# Antibody Fv designs against a Solanoideae SUMO protein

The target was small ubiquitin-related modifier 2-like from Solanoideae.

Target sequence: MEQPRNVNSILELTIQSQDGSKLFFRMKPNITMRTIFKYYCKEKQIIDYRTVHFVFDGQRISARMTVEEAGLKDSNQIDAVLDQDGGGYAL

Starting Fv, numbered sequentially along each chain: VH: EVQLVESGGGLVQPGGSLRLSCAASGFTFSNYQDHWVRQAPGKGLEWVASIYLSDGSTSYADSVKGRFTISADTSKNTAYLQMNSLRAEDTAVYYCARTRVTRFDDIEIYNNRLYWGQGTLVTVSS VL: DIQMTQSPSSLSASVGDRVTITCRASQSIFSMLAWYQQKPGKAPKLLIYSASDLQSGVPSRFSGSRSGTDFTLTISSLQPEDFATYYCQQTFGPWTFGQGTKVEIK

Structure prediction before any mutation:
């Protein structure tokens, strides 16, 4: 008999802003990082998520990856750093 | 600053009805969940009901299902608890509370902040 | 239902003591736990949210921690104004509270 998956299929991630405030996201791991970044920006009233550096474990996260593909686990924290200089997306 | 103020408590006989109000002010976010929590004299805290303002979905403690209705009027920034068929064990101080939460399909976004009112006393006694 | 088992139910302590109160959740609630202080006749006052985040205006002698489903509230040096009843609360599912811990003057 197949076990229920709904209890173990949800992750919680945190995005911490530069001001120290936190937003918590609960989702299935097949959700794209783009979706998460867009909603973070909507909540922070930022027009374009591409102007924000989303960093985990020292590396910028690709918007095209799913949560699972980005290697994110439950309770992981992503840092959001706003790009103010316009030229620093890859930095 | 941010404020939640309960009103509508009072003395009522068993089988009667009351409607509690929770007036909100100073909040800058439009997506939230409102809650009612009660505390009977000398007892601990008991959750009563919640409403998600984004889609209007509600939930209730078993002890109040079928008798209490939580609702909200966003144009007045006010949540309500309609209490019908009141019993002596419903005697308590009733608190409203608010949490920021946004729910889309498979994603829930929140900041875990909780805001509380001061409480309003409901006494159910013959 | 997610049960919150809070211990102890009461304790006696002196000013300056380190006080520790624990809550255990019956299942994973992630970090979705809050701690409250309540004095007689007053509404609960939020101390800690997200298991370990200190509410604005709360003295730094209060702290919270999480280990799995075990949660701890610590008062590093008890003050006269800290004699109260303390509650934990989970916010992951339909809200449930611990039964409370009364902290009394020894």
């Amino acid at each position: 008999m197949e076990q229920p998956r709904n209890v173990n299929s949800i992750l919680e991630l945190t995005i911490q802003s530069q001001d120290g405030s936190k937003l918590f996201f609960r989702m299935k791991p097949n959700i794209t990082m783009r979706t998460i970044f867009k909603y973070y920006c909507k909540e922070k009233q930022i027009i374009d998520y591409r102007t924000v550096h989303f960093v985990f474990d020292g590396q910028r996260i690709s918007a095209r990856m799913t949560v699972e593909e980005a290697g994110l686990k439950d309770s992981n924290q992503i840092d959001a750093v706003l790009d103010q200089d316009g030229g620093g997306y890859a930095l | 600053e941010v404020q939640l103020v309960e009103s509508g408590g009072g003395l009522v006989q068993p089988g009667g009805s009351l409607r509690l109000s929770c007036a909100a002010s100073g909040f800058t976010f439009s997506n939230y969940q409102d809650h009612w929590v009660r505390q009977a004299p000398g007892k601990g805290l008991e959750w009563v009901a919640s409403i998600y303002l984004s889609d209007g979905s509600t939930s209730y403690a078993d002890s109040v299902k079928g008798r209490f209705t939580i609702s909200a009027d966003t144009s007045k920034n006010t949540a309500y608890l309609q209490m019908n068929s009141l019993r002596a064990e419903d005697t308590a101080v009733y608190y409203c509370a608010r949490t920021r939460v946004t729910r889309f399909d498979d994603i829930e976004i929140y900041n875990n902040r909780l805001y509380w009112g001061q409480g309003t006393l409901v006494t159910v006694s013959s | 239902d997610i049960q919150m088992t809070q211990s102890p139910s009461s304790l006696s302590a002196s000013v300056g003591d380190r006080v520790t109160i624990t809550c255990r959740a019956s299942q994973s609630i992630f970090s979705m736990l809050a701690w409250y202080q309540q004095k007689p006749g007053k509404a609960p006052k939020l101390l800690i949210y997200s298991a370990s985040d200190l509410q604005s205006g709360v003295p730094s002698r209060f702290s919270g921690s999480r280990s799995g489903t075990d949660f701890t509230l610590t008062i590093s040096s008890l003050q006269p104004e800290d004699f109260a009843t303390y509650y934990c609360q989970q916010t992951f599912g339909p809200w449930t509270f611990g039964q409370g811990t009364k902290v009394e003057i020894k």

Every structure and binding outcome here was predicted by computation, and none was measured.

1. Heavy F104K+I107S+I109V was predicted to diminish binding greatly, so the starting Fv remained the parent. All three original CDR-H3 residues lay against target Y39, with heavy I107 also reaching target I31 and T35, and heavy I109 reaching target F25. The mutant could not be placed reliably on the target. Removing so much hydrophobic surface at once was the likely cause.

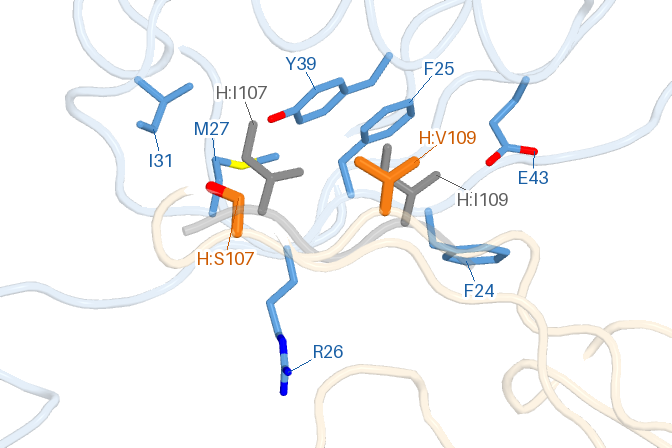
Heavy I107S+I109V near target F25, I31 and Y39, with old side chains in gray, new ones in orange and target residues in blue. Only one of the repeated predictions is pictured each time, with dashes for its possible hydrogen bonds; the discussion ignores those that don't recur across predictions.

2. Heavy R100K + light F92V boosted predicted binding, and this design became the parent. Lysine kept the arginine's salt bridge to target E43. In CDR-L3, the phenylalanine's packing against target R26 gave way to a backbone hydrogen bond, while light S31 gained a hydrogen bond to target E12. Either mutation could have supplied the benefit.

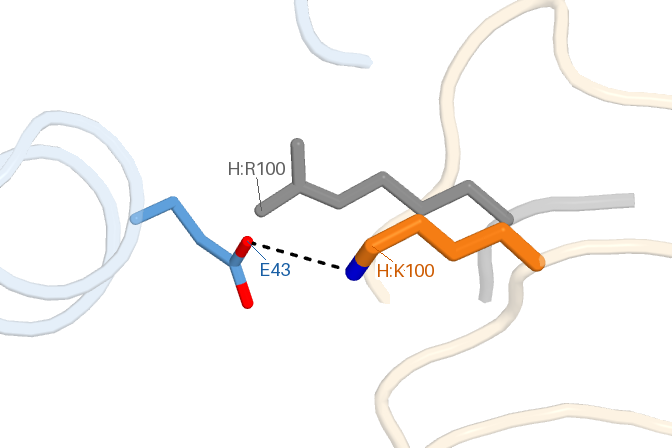
Heavy R100K beside target E43.

3. With heavy T102V+F104V + light M32Y, binding was predicted to diminish. Valine lacks the hydroxyl of heavy T102, and the hydrogen bond to target E43 disappeared. Heavy V104 still met target Y39, but heavy I107 exchanged that ring for target F25 and I36. A new hydrogen bond from light Y32 to target E12 apparently did not compensate.

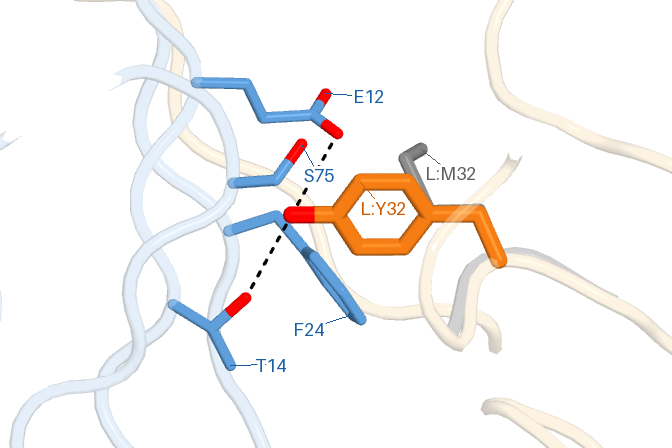
Light M32Y near target E12, T14, F24 and S75, with the parent laid onto the new pose.

4. Heavy K100R + light S50D was also expected to diminish binding. The restored arginine kept the salt bridge to target E43. In CDR-L2, aspartate rested against target F24, which serine had only grazed, but it brought a negative charge close to target E12. Repulsion was a plausible cost, although the arginine may have contributed.

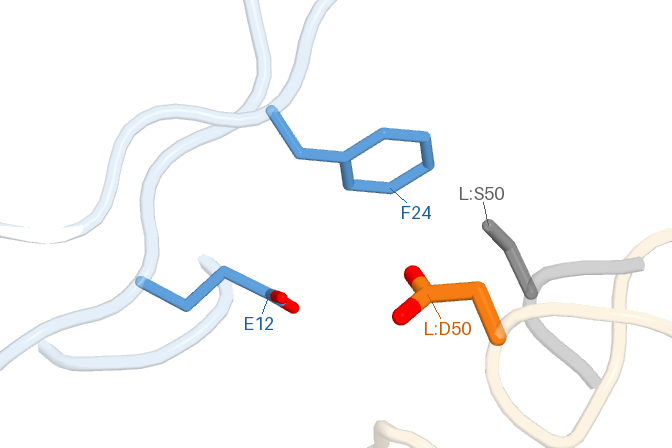
Light S50D beside target E12 and F24.

5. Heavy S54P+F104L+I107L gave a predicted boost in binding and was carried forward. Heavy L104 preserved the contact with target Y39, so an aromatic ring seemed unnecessary there. Heavy L107 lay against target F25 and I31, where isoleucine had met I31, T35 and Y39. Light F30 gained contact with target L11, and light S31 a backbone hydrogen bond to target E12. Heavy position 54 made no lasting contact in either form. Better leucine packing was a reasonable explanation, but the mutations were not separated.

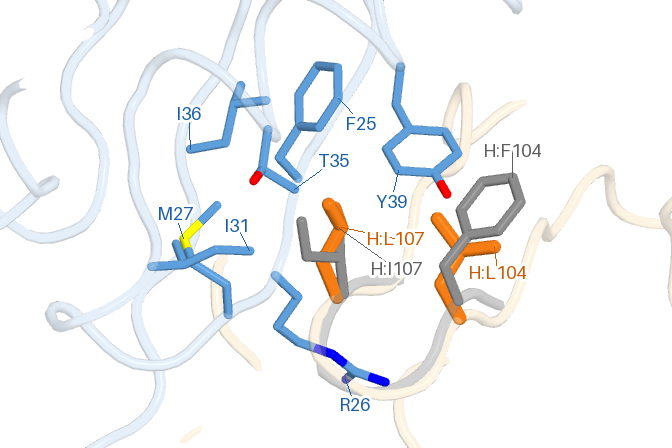
Heavy F104L+I107L among target F25, I31, T35 and Y39.

6. Light S50L alone sharply diminished predicted binding. Like serine, leucine touched target F24, but CDR-L1 lost contacts: light F30 left target L11 and R26, and light S31 lost its backbone hydrogen bond to target E12. The larger side chain probably kept the neighbouring loop from seating.

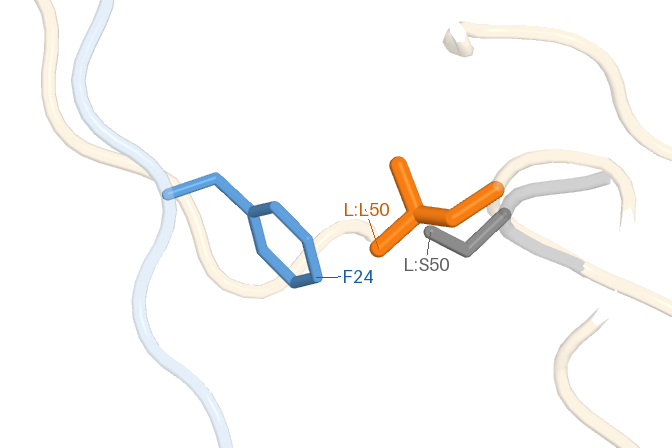
Light S50L beside target F24.

7. For heavy N31H+K100R, the prediction was diminished binding. Heavy position 31, in CDR-H1, had no persistent target contact before or after, and arginine paired with target E43 as lysine had. The contacts did not explain the loss, though this was the second setback involving a return to arginine.

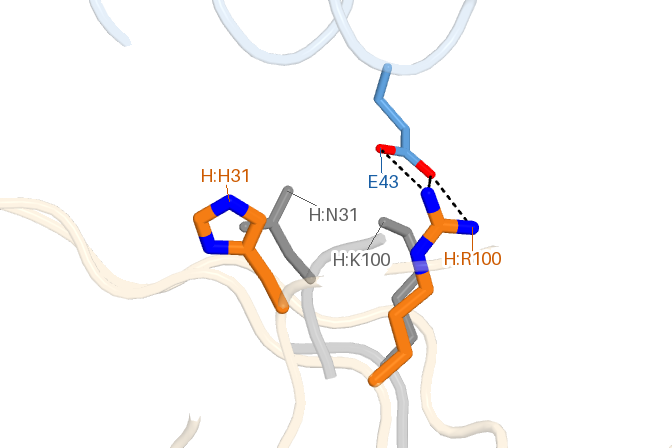
Heavy N31H+K100R, shown with target E43.

8. Heavy K100H left predicted binding about the same, and the parent was retained. The shorter, mostly neutral histidine only brushed target E43, and heavy Y110 stopped packing against target F24. The salt bridge therefore seemed to add little, perhaps because pairing charges also costs them their hydration.

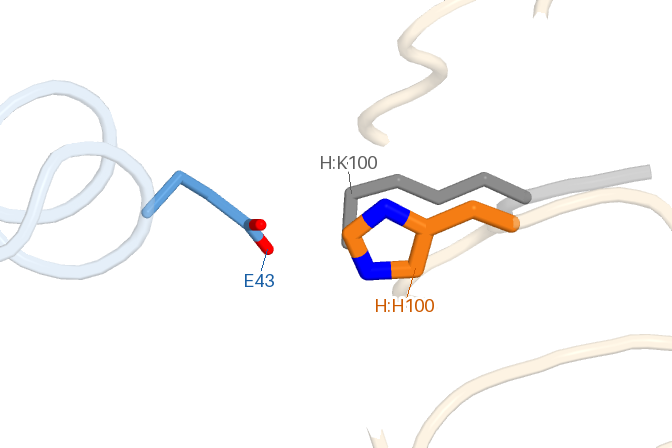
Heavy K100H beside target E43.

9. Light D53L made no appreciable difference to modelled binding and was not adopted. This CDR-L2 residue exchanged a salt bridge with target K22 for packing against the same residue. Lysine has a hydrocarbon stem as well as a charged tip, which may explain why either partner served.

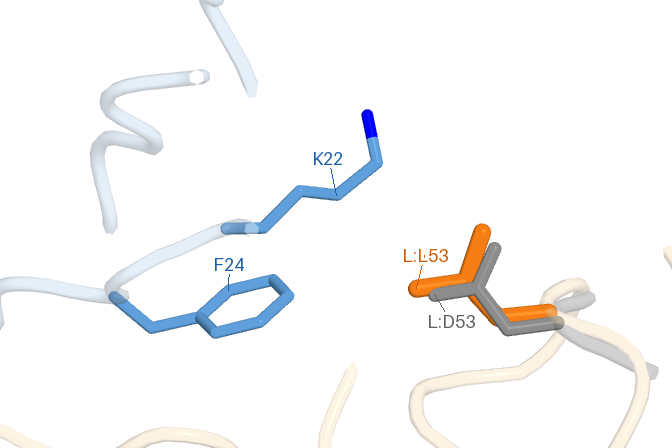
Light D53L near target K22 and F24.

10. Heavy D106P + light S50D was predicted to diminish binding severely. Proline kept the contact with target I31, though it may have constrained CDR-H3. Light D50 still touched target F24 and again sat near the like charge of target E12, while light S31 lost its backbone hydrogen bond to that glutamate. The resemblance to designs 4 and 6 cast suspicion on light S50D without clearing the proline.

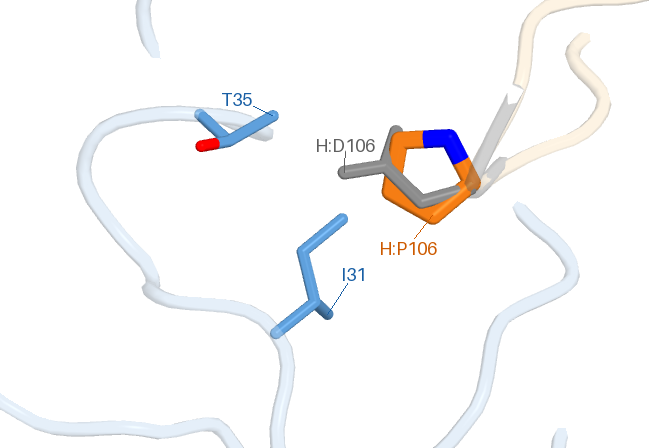
Heavy D106P near target I31 and T35.

11. Heavy E108I boosted computed binding and gave the next parent. Isoleucine gave up the salt bridge to target R26 but kept both the packing and the hydrogen bond between the two backbones. As the only mutation, it accounted for the gain. A β-branched residue may have favored the extended backbone that paired with this target strand, while covering the arginine's stem without burying a carboxylate.

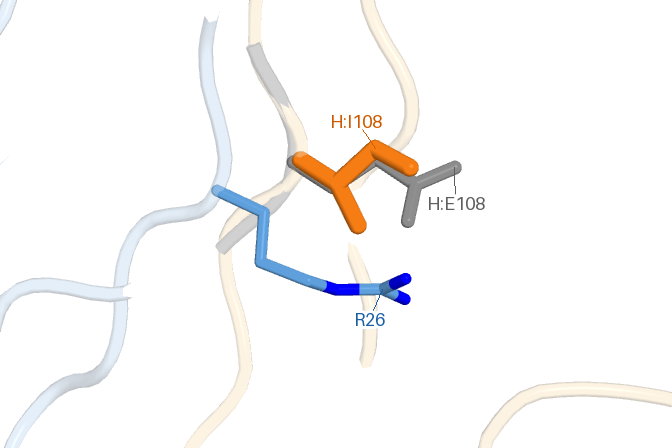
Heavy E108I beside target R26.

12. Heavy I108L + light S31A diminished binding in the prediction. Leucine held the backbone hydrogen bond to target R26 but no longer packed against it. Alanine lost both of the serine's hydrogen bonds to target E12, and heavy Y110 lost its packing there too. With two sites disturbed, the cost could not be assigned to one mutation.

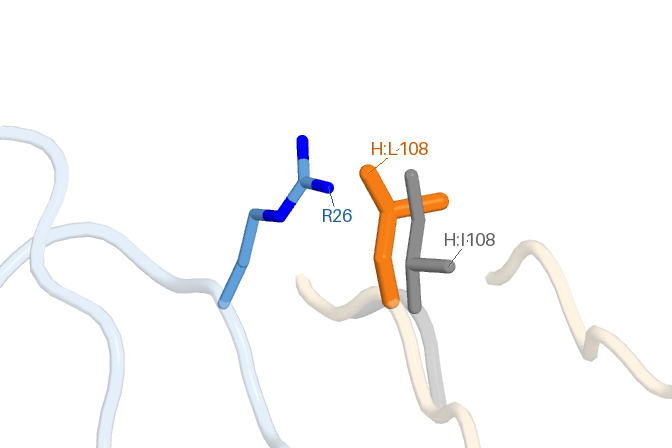
Heavy I108L beside target R26.

13. After heavy I109Y + light F30R, binding was expected to diminish. Tyrosine kept the contacts with target L23, F25 and Y39 and reached E43. Arginine traded the phenylalanine's packing on target I10, E12 and R26 for a hydrogen bond to the I10 backbone and a salt bridge to target D74. Light Y49 gained contact with target F24 as heavy N112 lost it, heavy I108 stopped packing on target R26, and light S31 lost its backbone bond to target E12. The new contacts seemingly did not repay these losses.

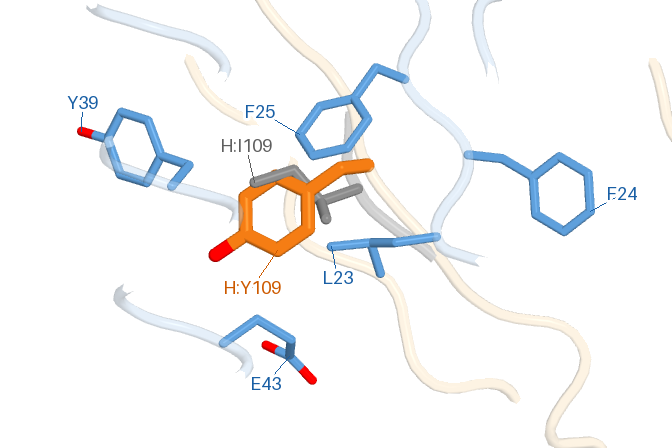
Heavy I109Y among target L23, F25, Y39 and E43.

14. Heavy L104F+L107Y+I109Q greatly diminished modelled binding. Both aromatic residues kept their predecessors' partners, whereas glutamine held target L23 and F25 but lost Y39. Packing also vanished between heavy D106 and target I31, and between heavy I108 and target R26. A polar amide in this hydrophobic patch was a likely liability, and the larger rings may have added crowding.

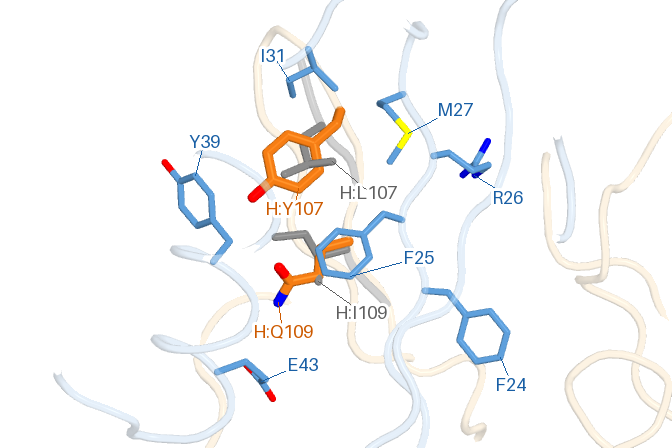
Heavy L107Y+I109Q among target F25, M27, I31 and Y39.

15. Heavy L107I+I108E + light M32K was predicted to diminish binding. Heavy I107 touched target T35 in place of M27. Heavy E108 kept only the backbone bond to target R26, without recovering its earlier salt bridge. Light K32 lay against target E12 but put a positive charge near target R26, where methionine had packed. Light F30 also lost target I10 and R26, and heavy Y110 its packing on target E12. Both repulsion and the reversal of design 11 could have mattered.

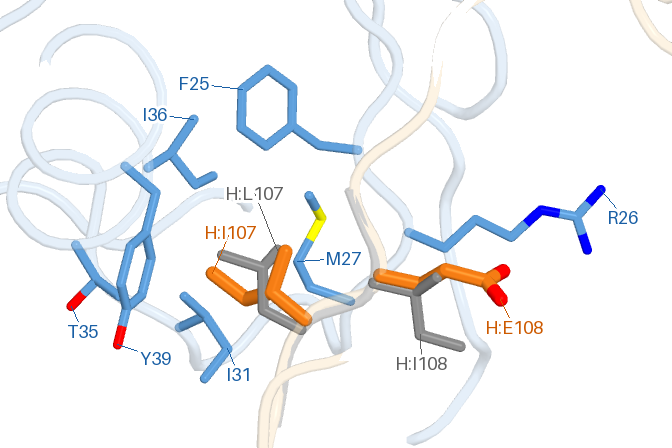
Heavy L107I+I108E near target F25, R26, M27, T35 and Y39.

16. With heavy D106R+I108Q, predicted binding diminished. Arginine merely skimmed target R26, M27, N30 and I31, where aspartate had rested against I31, and heavy L107 lost that residue as well. Glutamine kept the backbone bond to target R26 but replaced packing with another hydrogen bond. Together, the mutations appeared to give up more in close fit than they gained in polar contact.

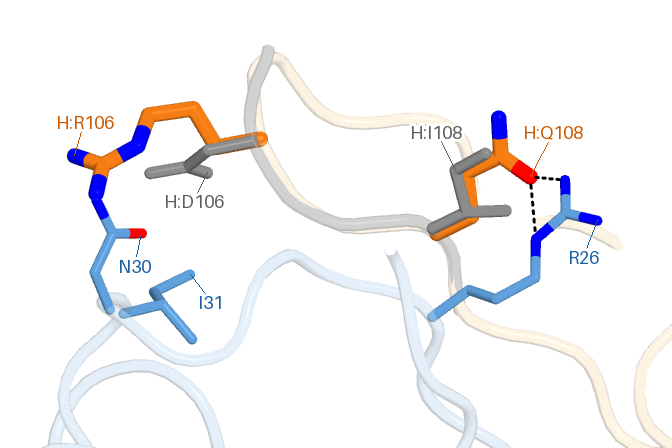
Heavy D106R+I108Q near target R26, N30 and I31.

Design 11 was the best overall, carrying heavy S54P+R100K+F104L+I107L+E108I + light F92V. Its interface was modelled with confidence, and these mutations together were predicted to boost binding greatly over the starting Fv.

Final Fv: VH: EVQLVESGGGLVQPGGSLRLSCAASGFTFSNYQDHWVRQAPGKGLEWVASIYLPDGSTSYADSVKGRFTISADTSKNTAYLQMNSLRAEDTAVYYCARTKVTRLDDLIIYNNRLYWGQGTLVTVSS VL: DIQMTQSPSSLSASVGDRVTITCRASQSIFSMLAWYQQKPGKAPKLLIYSASDLQSGVPSRFSGSRSGTDFTLTISSLQPEDFATYYCQQTVGPWTFGQGTKVEIK

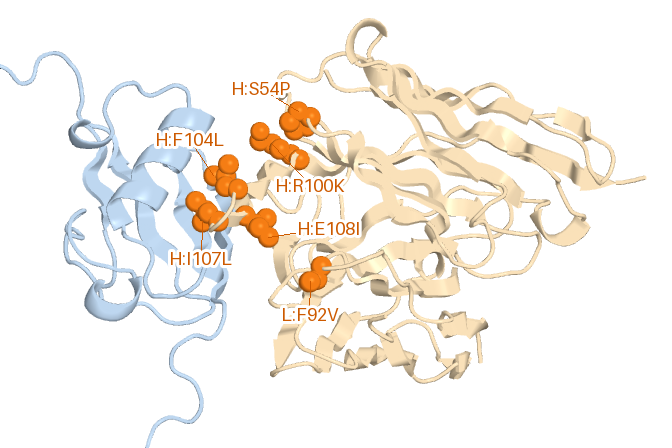
The final complex, with the target in pale blue, the binder in pale orange and side chains that differ from the start as orange spheres.

The predictions favored a CDR-H3 that paired with the target's strand, through backbone hydrogen bonds from heavy I108 to target R26 and from heavy Y110 to target F24. Aliphatic side chains at heavy L104, L107 and I109 covered the hydrophobic patch formed by target L23, F25, M27, I31 and Y39. Isoleucine at heavy 108 was the only gain traced to a single mutation. On the light chain, the favored arrangement had aromatic F30 and uncharged M32 against target R26, S31 hydrogen bonded to target E12, and a small serine at position 50 beside target F24.

The salt bridges from heavy K100 and light D53 each appeared replaceable. The clearest thing to avoid was leucine's bulk at light 50. Designs with several mutations also argued, less directly, against an acid near target E12, a base at light 32 near target R26, arginine at heavy 100, and polar replacements over the hydrophobic patch.